# Designing a minibinder for a concanavalin A-like lectin/glucanase

The target is a concanavalin A-like lectin/glucanase from leotiomyceta.

Target sequence: MRSFSSIAALPLAARIVAAGKYDAWKFGNMFTLGSDSSVITKATYTLVPPSIPCGTVISNQNDQPWMSIWVGISQSVSDQGSDLFQPLLNWAPDNSAAGCPASNTEWCVAASTFTGSTQVAQPYIAIPSKSDVDFELVYDASKGVTQKVWINGAMVSQQTDVDGNGKGPTYIYSSNECYQGACGTLPAYSWSNLTVTLAKADKTFGDSLQLTGATSTGVKTTDDGKTWHVDAIKINQDFFYTDGSNKQC

Starting binder: RRLTDDEIDLFLEAVAPPFASAFPGVFDDPDAEFELDPDDTITARTRLGEVKARLIPGRNEAILVVQHGNRIAFTPVPRTDELLDLFGLSR

Co-folded model of the target and the binder:
Amino acid sequence: MRSFSSIAALPLAARIVAAGKYDAWKFGNMFTLGSDSSVITKATYTLVPPSIPCGTVISNQNDQPWMSIWVGISQSVSDQGSDLFQPLLNWAPDNSAAGCPASNTEWCVAASTFTGSTQVAQPYIAIPSKSDVDFELVYDASKGVTQKVWINGAMVSQQTDVDGNGKGPTYIYSSNECYQGACGTLPAYSWSNLTVTLAKADKTFGDSLQLTGATSTGVKTTDDGKTWHVDAIKINQDFFYTDGSNKQC
Amino acid sequence: RRLTDDEIDLFLEAVAPPFASAFPGVFDDPDAEFELDPDDTITARTRLGEVKARLIPGRNEAILVVQHGNRIAFTPVPRTDELLDLFGLSR
Repeated sequence: MRSFSSIAALPLAARIVAAGKYDAWKFGNMFTLGSDSSVITKATYTLVPPSIPCGTVISNQNDQPWMSIWVGISQSVSDQGSDLFQPLLNWAPDNSAAGCPASNTEWCVAASTFTGSTQVAQPYIAIPSKSDVDFELVYDASKGVTQKVWINGAMVSQQTDVDGNGKGPTYIYSSNECYQGACGTLPAYSWSNLTVTLAKADKTFGDSLQLTGATSTGVKTTDDGKTWHVDAIKINQDFFYTDGSNKQC
Repeated sequence: RRLTDDEIDLFLEAVAPPFASAFPGVFDDPDAEFELDPDDTITARTRLGEVKARLIPGRNEAILVVQHGNRIAFTPVPRTDELLDLFGLSR
């Protein structure tokens, strides 16, 4: 019996989720919320995962594309040297080869942090179809950021990582991220019940919401800007084809 | 098989800088023993426990992966013949 080591089965597909540095990584529809000055101390949100992408193109059986979808907190949306605390979902056409112990029609999830050059993560956990996935990110200046993930109310992943610059995250943002740009068509989905707690009240924090290929409902604050709520952020259907096509599934 | 001293130096030069903060103290053990396993995994047996490392070659880069305990870290590295040889992937 030839077994993969636990390392060999894991991380290819989840591993390089950073924006911008690697030309093979393509980023799609997203939201950003935040500013340079309002430290986030807690964020919670819920996802029912979309169906897996259709139309994925595999050019090399030994180097398959993969899709990640995530929300994370960071001190910058664009500085690839900033730490990004980003529990993520991942899928590949051959999930087992990507370290995801799910069927090839399901997603995996893990607590995961990108440190500007290195992804540090928990092992992937399979998400059964039609599950609610709940997320919590908590920043504490002495510990850094603790990520927690629940599937249908049961905690399945947890990781704490120091915040490298110690100034605290000021942005929460999402992405659809496709390795090789050949992931096909990702169905629309929604991040629900986004709740963001700030270290200090900021009555304009909600005005900072920016949407790319996305729409939102229910942006409000209940405590003069200390805590902000968004009922839903819909991420529109997205297309990852190297030839620029927009294939319907 | 056991890694030679030169292979250990190459391995530590590759893994210690990018992974030191993820695995504090793990790469500081002068008595650690290093083996290349049949499945092309390097196993380091240290006083802080077992470390497993693997290189996953892509088209232009390779992904260096390290696991210790529950924690997995990975980073892209240049796809060099030296690293491929170290992990038994030179073919």

All structures and binding outcomes here are predictions, with no experimental measurements behind them.

## Candidate 1: F74M

Problem: Binder strand residue F74 touches target P11 and Q119, forming a backbone hydrogen bond with the latter. Should I expect F74M to leave binding intact, or change it?

Solution: Change it, for the better, by prediction. M74 keeps the backbone bond and rests against target A9 and L10, while binder I63 gains target W66. A flexible hydrophobic chain may fit better than a rigid ring. This candidate becomes the incumbent, the best design so far and the base for further substitutions.

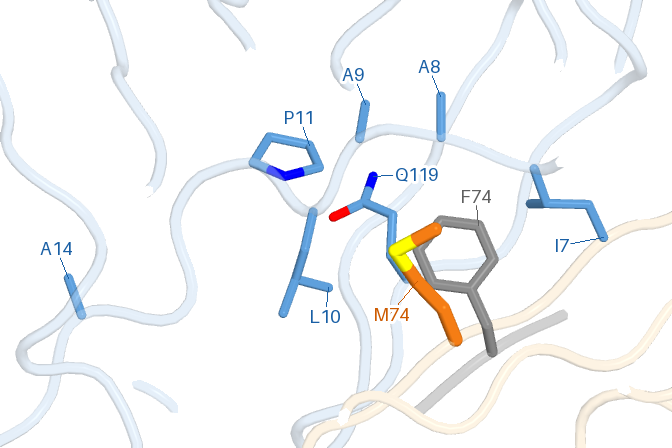
F74M near target A9, L10, P11 and Q119, with the old side chain gray, the new one orange and target residues blue. The close-ups each come from a single predicted structure, whose polar contacts are dashed; some don't hold up in repeat predictions, and the text doesn't count them.

## Candidate 2: I72L

Problem: Binder strand residue I72 contacts target I7 and P123 and pairs its backbone with A121. Would I72L hurt binding?

Solution: Yes, it is predicted to hurt badly. The binder has no reliable placement. Isoleucine branches next to the backbone and favors strands, so losing it may unsettle the pairing.

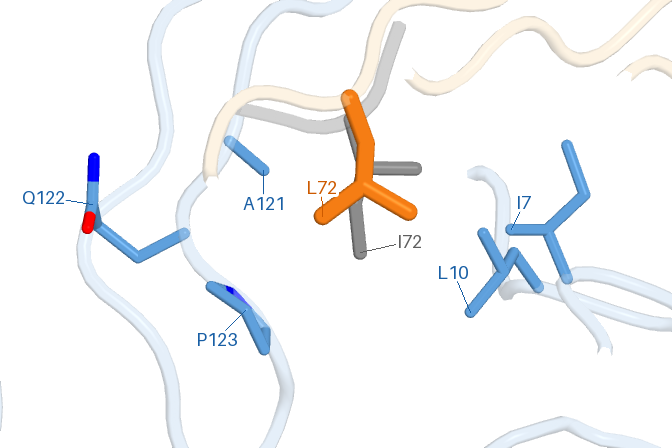
I72L near target I7, A121 and P123.

## Candidate 3: I63V

Problem: Binder strand residue I63 lies against target W25, W66 and Y179. What would you expect from I63V?

Solution: Expect weaker binding. V63 makes no consistent contact, although binder E61 gains target Y22. Valine is probably too short to reach the aromatic patch.

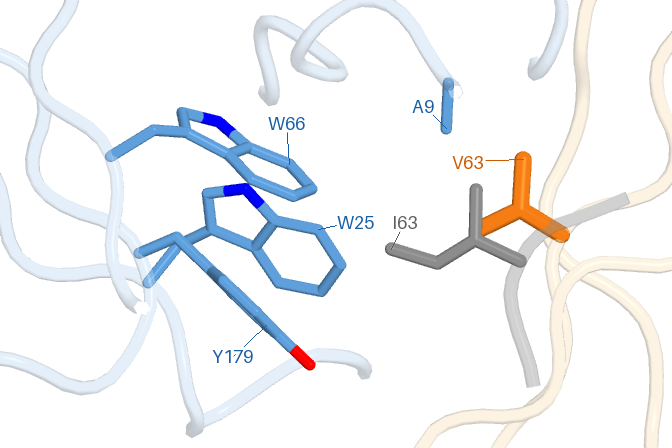
I63V near target W25, W66 and Y179.

## Candidate 4: A73M

Problem: Binder strand residue A73 sits against target V120. Is A73M an improvement over the incumbent?

Solution: No, it is a large predicted step backward. The complex has no dependable arrangement, perhaps because methionine crowds the paired strands.

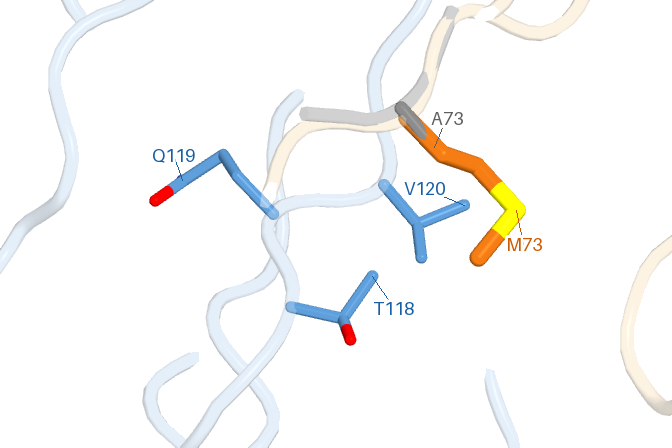
A73M near target T118 and V120.

## Candidate 5: A73W

Problem: Binder A73 still meets target V120. Should I expect A73W to preserve binding, or change it?

Solution: Change it, for the worse, by prediction. W73 touches target T118 and V120, and binder R71 and M74 gain target Q159 and Q119, respectively. However, binder P18 loses its backbone hydrogen bond to target T118, I63 loses target Y179, and R71 loses target V120. The ring seems to displace existing contacts.

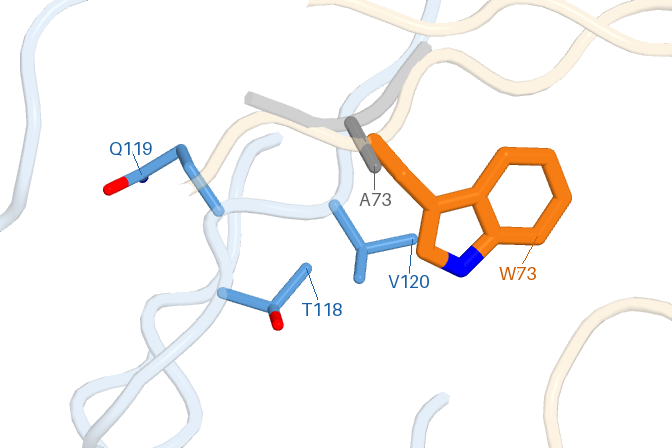
A73W near target T118 and V120.

## Candidate 6: I72M

Problem: Binder I72 lies against target I7 and P123 while bonding to the backbone of A121. Would I72M hurt binding?

Solution: Yes, it is predicted to hurt severely. As with leucine, the binder's position is uncertain, suggesting that isoleucine's shape matters beyond its hydrophobicity.

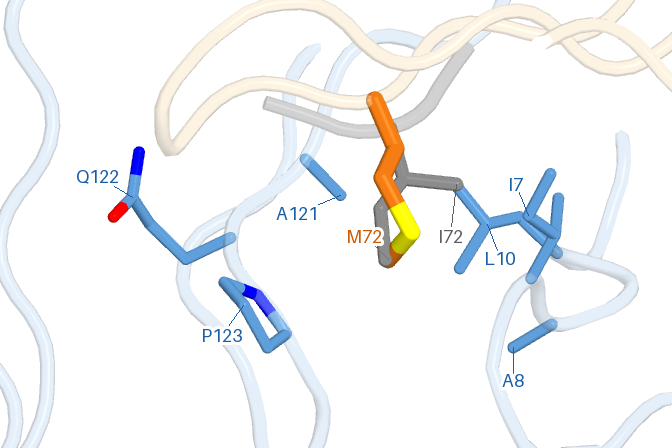
I72M near target I7, A121 and P123.

## Candidate 7: A73F

Problem: Binder A73 offers target V120 only a methyl group. What would you expect from A73F?

Solution: Expect much weaker binding. No trustworthy bound arrangement emerges. Crowding is plausible, though the contacts do not explain why the larger tryptophan fares less badly.

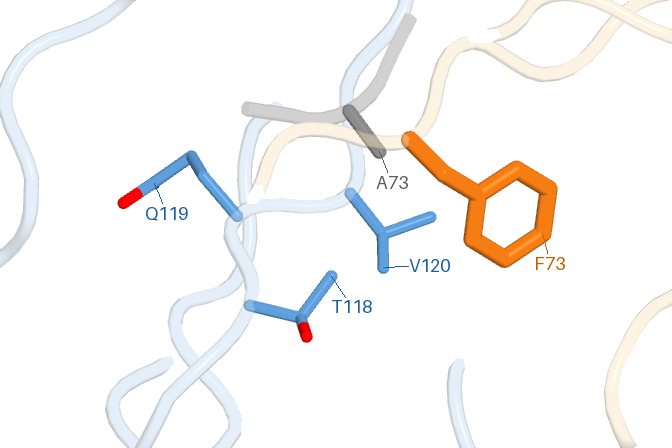
A73F near target T118 and V120.

## Candidate 8: G58R

Problem: Binder loop residue G58 only grazes target D63 and Y179. Is G58R an improvement over the incumbent?

Solution: Yes, a predicted improvement. R58 forms a salt bridge with target D63, hydrogen-bonds to the Q64 backbone and lies against W66 and Y179. The binder shifts: its N70 gains a hydrogen bond to target Q122, while its I63 and R71 lose target W25 and V120, respectively. Arginine's reach and positive charge probably suit this acidic, aromatic patch. G58R joins F74M in the incumbent.

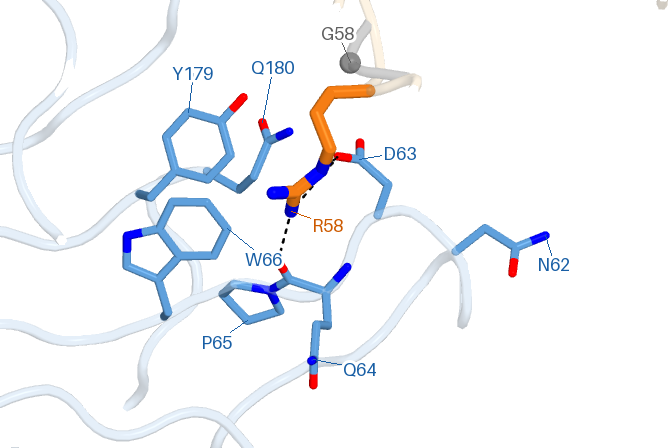
G58R near target D63, Q64, W66 and Y179.

## Candidate 9: I63Y

Problem: Binder I63 now only brushes target W66 and Y179. Should I expect I63Y to preserve binding, or change it?

Solution: Expect binding to stay about the same. The binder moves, and Y63 meets target L12. Binder D40 gains a salt bridge with target R2, and binder I72 and M74 gain target L10 and P11, but binder R58 leaves target W66 and Y179. Gains and losses may cancel. The incumbent stays.

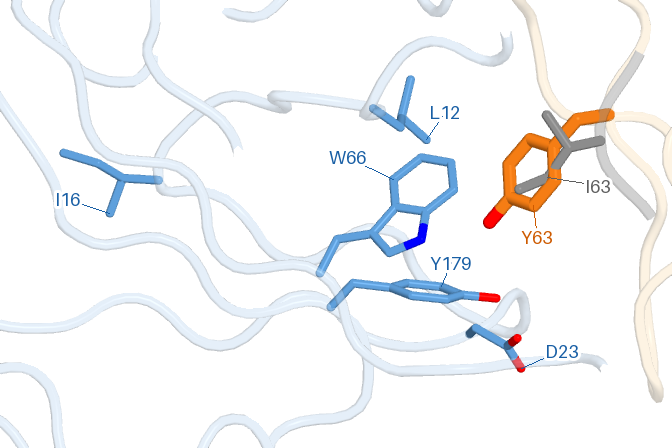
I63Y near target L12, W66 and Y179.

## Candidate 10: E61V

Problem: Binder loop residue E61 touches target Y22 and D23 and hydrogen-bonds to Y179 and the D23 backbone, with its negative charge close to D23's. Would E61V hurt binding?

Solution: Yes, it is predicted to hurt. V61 holds no lasting contact, and binder R58 loses target W66. Losing glutamate's reach and hydrogen bonds apparently outweighs any relief from repulsion.

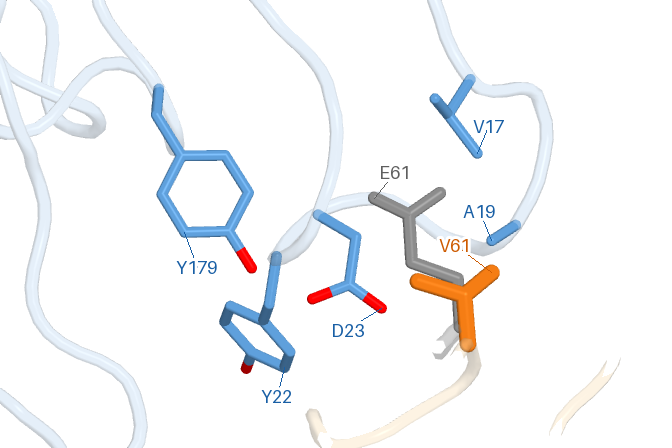
E61V near target Y22, D23 and Y179.

## Candidate 11: I63L

Problem: Binder I63 remains at the fringe of target W66 and Y179. What would you expect from I63L?

Solution: Expect stronger binding. L63 settles against target W25 and W66. As the binder shifts, its P76 gains target K21 and W25, while its R58 loses target W66 and its N70 loses the bond to target Q122. Leucine branches farther out, which may help it reach the tryptophans. The incumbent now carries F74M, G58R and I63L.

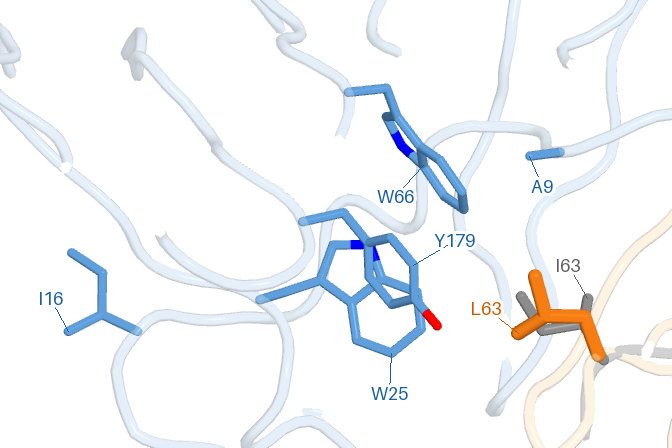
I63L near target W25, W66 and Y179.

## Candidate 12: M74Y

Problem: Binder M74 contacts target A9, L10 and L12 and pairs its backbone with Q119. Is M74Y an improvement over the incumbent?

Solution: No, it is a large predicted step backward. Y74 keeps target L10 and Q119 but loses A9 and L12. Binder R58 loses target Y179, and binder R59 loses hydrogen bonds to target S59 and D63. Like phenylalanine, tyrosine may be too rigid here.

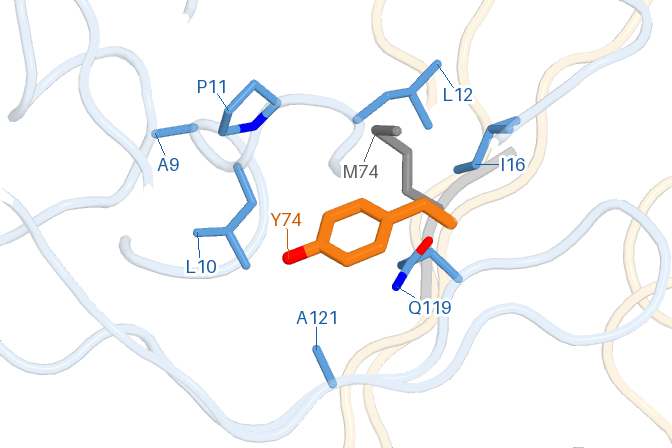
M74Y near target A9, L10, L12 and Q119.

## Candidate 13: E61S

Problem: In the incumbent, binder E61 hydrogen-bonds to target Y179. Should I expect E61S to preserve binding, or change it?

Solution: Change it, for the worse, by prediction. S61 touches target Y22 and bonds to D23 instead. Binder R58 switches its salt bridge from target D63 to D23, and binder L63 loses both target tryptophans, despite new contacts from binder I56 and P78. Serine may be too short to hold the loop at target Y179.

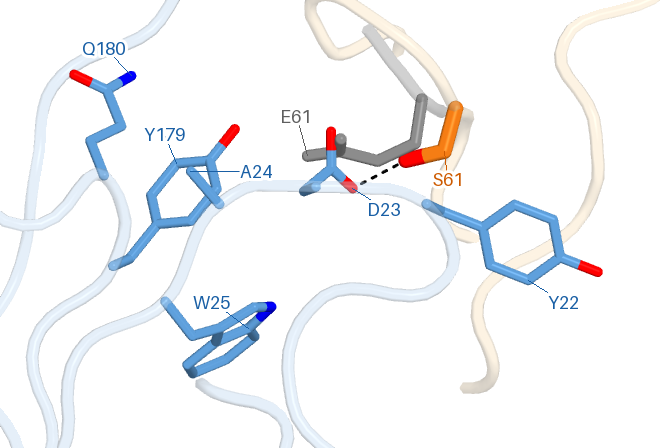
E61S near target Y22, D23 and Y179.

## Candidate 14: E61Y

Problem: Binder E61 retains its hydrogen bond with target Y179. Would E61Y hurt binding?

Solution: Yes, it is predicted to hurt greatly. Y61 rests against target Y22 without that bond. Binder R58 loses target Y179, and binder R59 loses hydrogen bonds to target S59 and D63. The ring probably disturbs the whole loop.

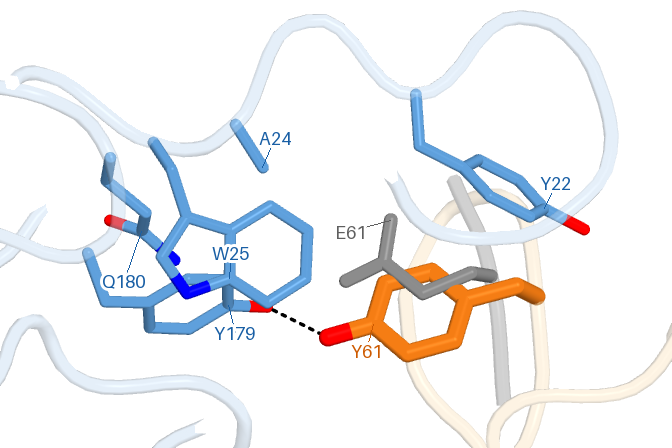
E61Y near target Y22 and Y179.

## Candidate 15: R59M

Problem: Binder loop residue R59 hydrogen-bonds to target S59 and meets target D63 through packing, a salt bridge and a backbone hydrogen bond. What would you expect from R59M?

Solution: Expect roughly unchanged binding. M59 keeps the packing and backbone bond at target D63, while binder Q67 loses target I7. The lost salt bridge and S59 bond apparently add little. The incumbent stays.

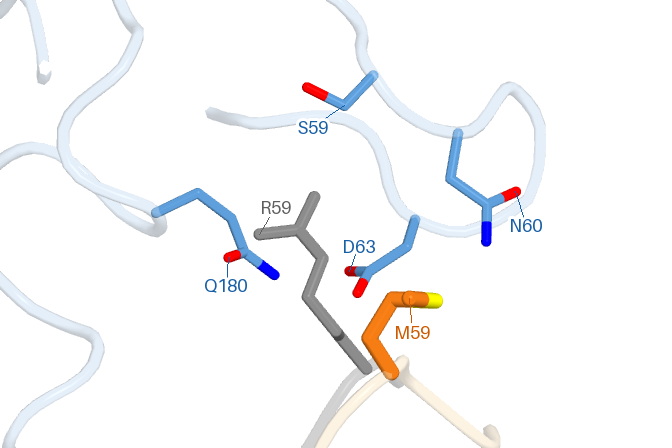
R59M near target S59 and D63.

## Candidate 16: L63Q

Problem: Binder L63 nestles against target W25 and W66. Is L63Q an improvement over the incumbent?

Solution: No, it is predicted to be on par. Q63 only skims target A9, W25, W66 and Y179. Binder R58 regains target W66 but loses Y179 and the D63 salt bridge; binder P76 loses target W25, and binder R59 gains a bond to the target D63 backbone. These contacts do not clearly explain the tie. Leucine stays.

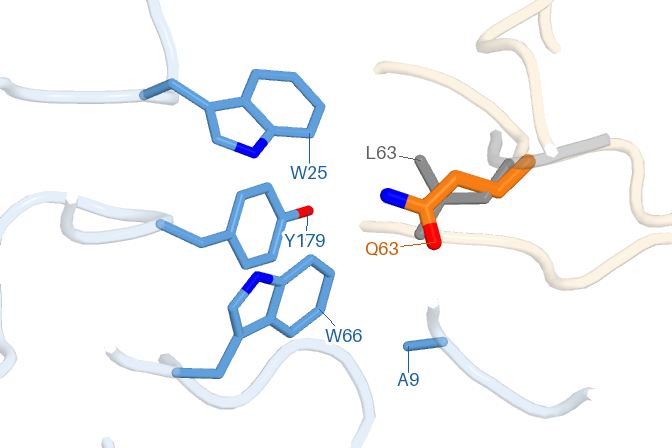
L63Q near target A9, W25, W66 and Y179.

## Candidate 17: A73L

Problem: Binder A73 continues to touch target V120. Should I expect A73L to preserve binding, or change it?

Solution: Change it, much for the worse, by prediction. L73 contacts target T118 and V120, but binder P18 loses its bond to target T118, A22 loses target V120, and R59 loses its bond to target S59. The added bulk probably pushes the binder's helix away.

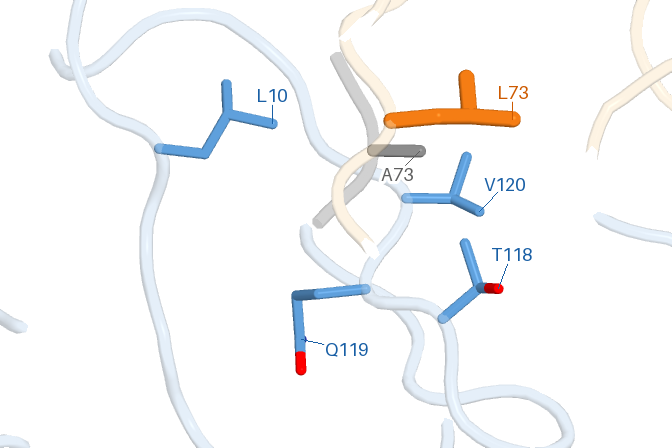
A73L near target T118 and V120.

## The best design

Candidate 11, combining G58R, I63L and F74M, is best overall. It is predicted to bind far better than the start, with a confidently modelled interface.

Final binder: RRLTDDEIDLFLEAVAPPFASAFPGVFDDPDAEFELDPDDTITARTRLGEVKARLIPRRNEALLVVQHGNRIAMTPVPRTDELLDLFGLSR

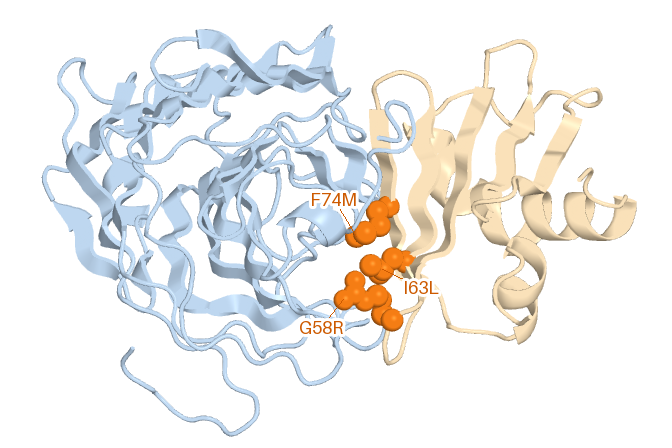
The final complex, with the target pale blue, the binder pale orange and side chains that differ from the start as orange spheres.

## What this target wants

The predictions favor a binder strand whose positions 72 and 74 pair with the backbone of target A121 and Q119. They prefer isoleucine at 72, small alanine at 73 and flexible methionine at 74, facing target A9, L10 and L12. Binder P18, F19, A22 and T75 also meet target T118 or V120, though these positions remain untested.

In the binder's loop, the predictions favor arginine at 58 for target D63 and glutamate at 61 for target Y179, while 59 tolerates methionine. Binder position 63 suits leucine against target W25 and W66, although glutamine does about as well.

They discourage leucine or methionine at binder position 72, bulk at 73, aromatic rings at 74, valine at 63, and valine, serine or tyrosine at 61.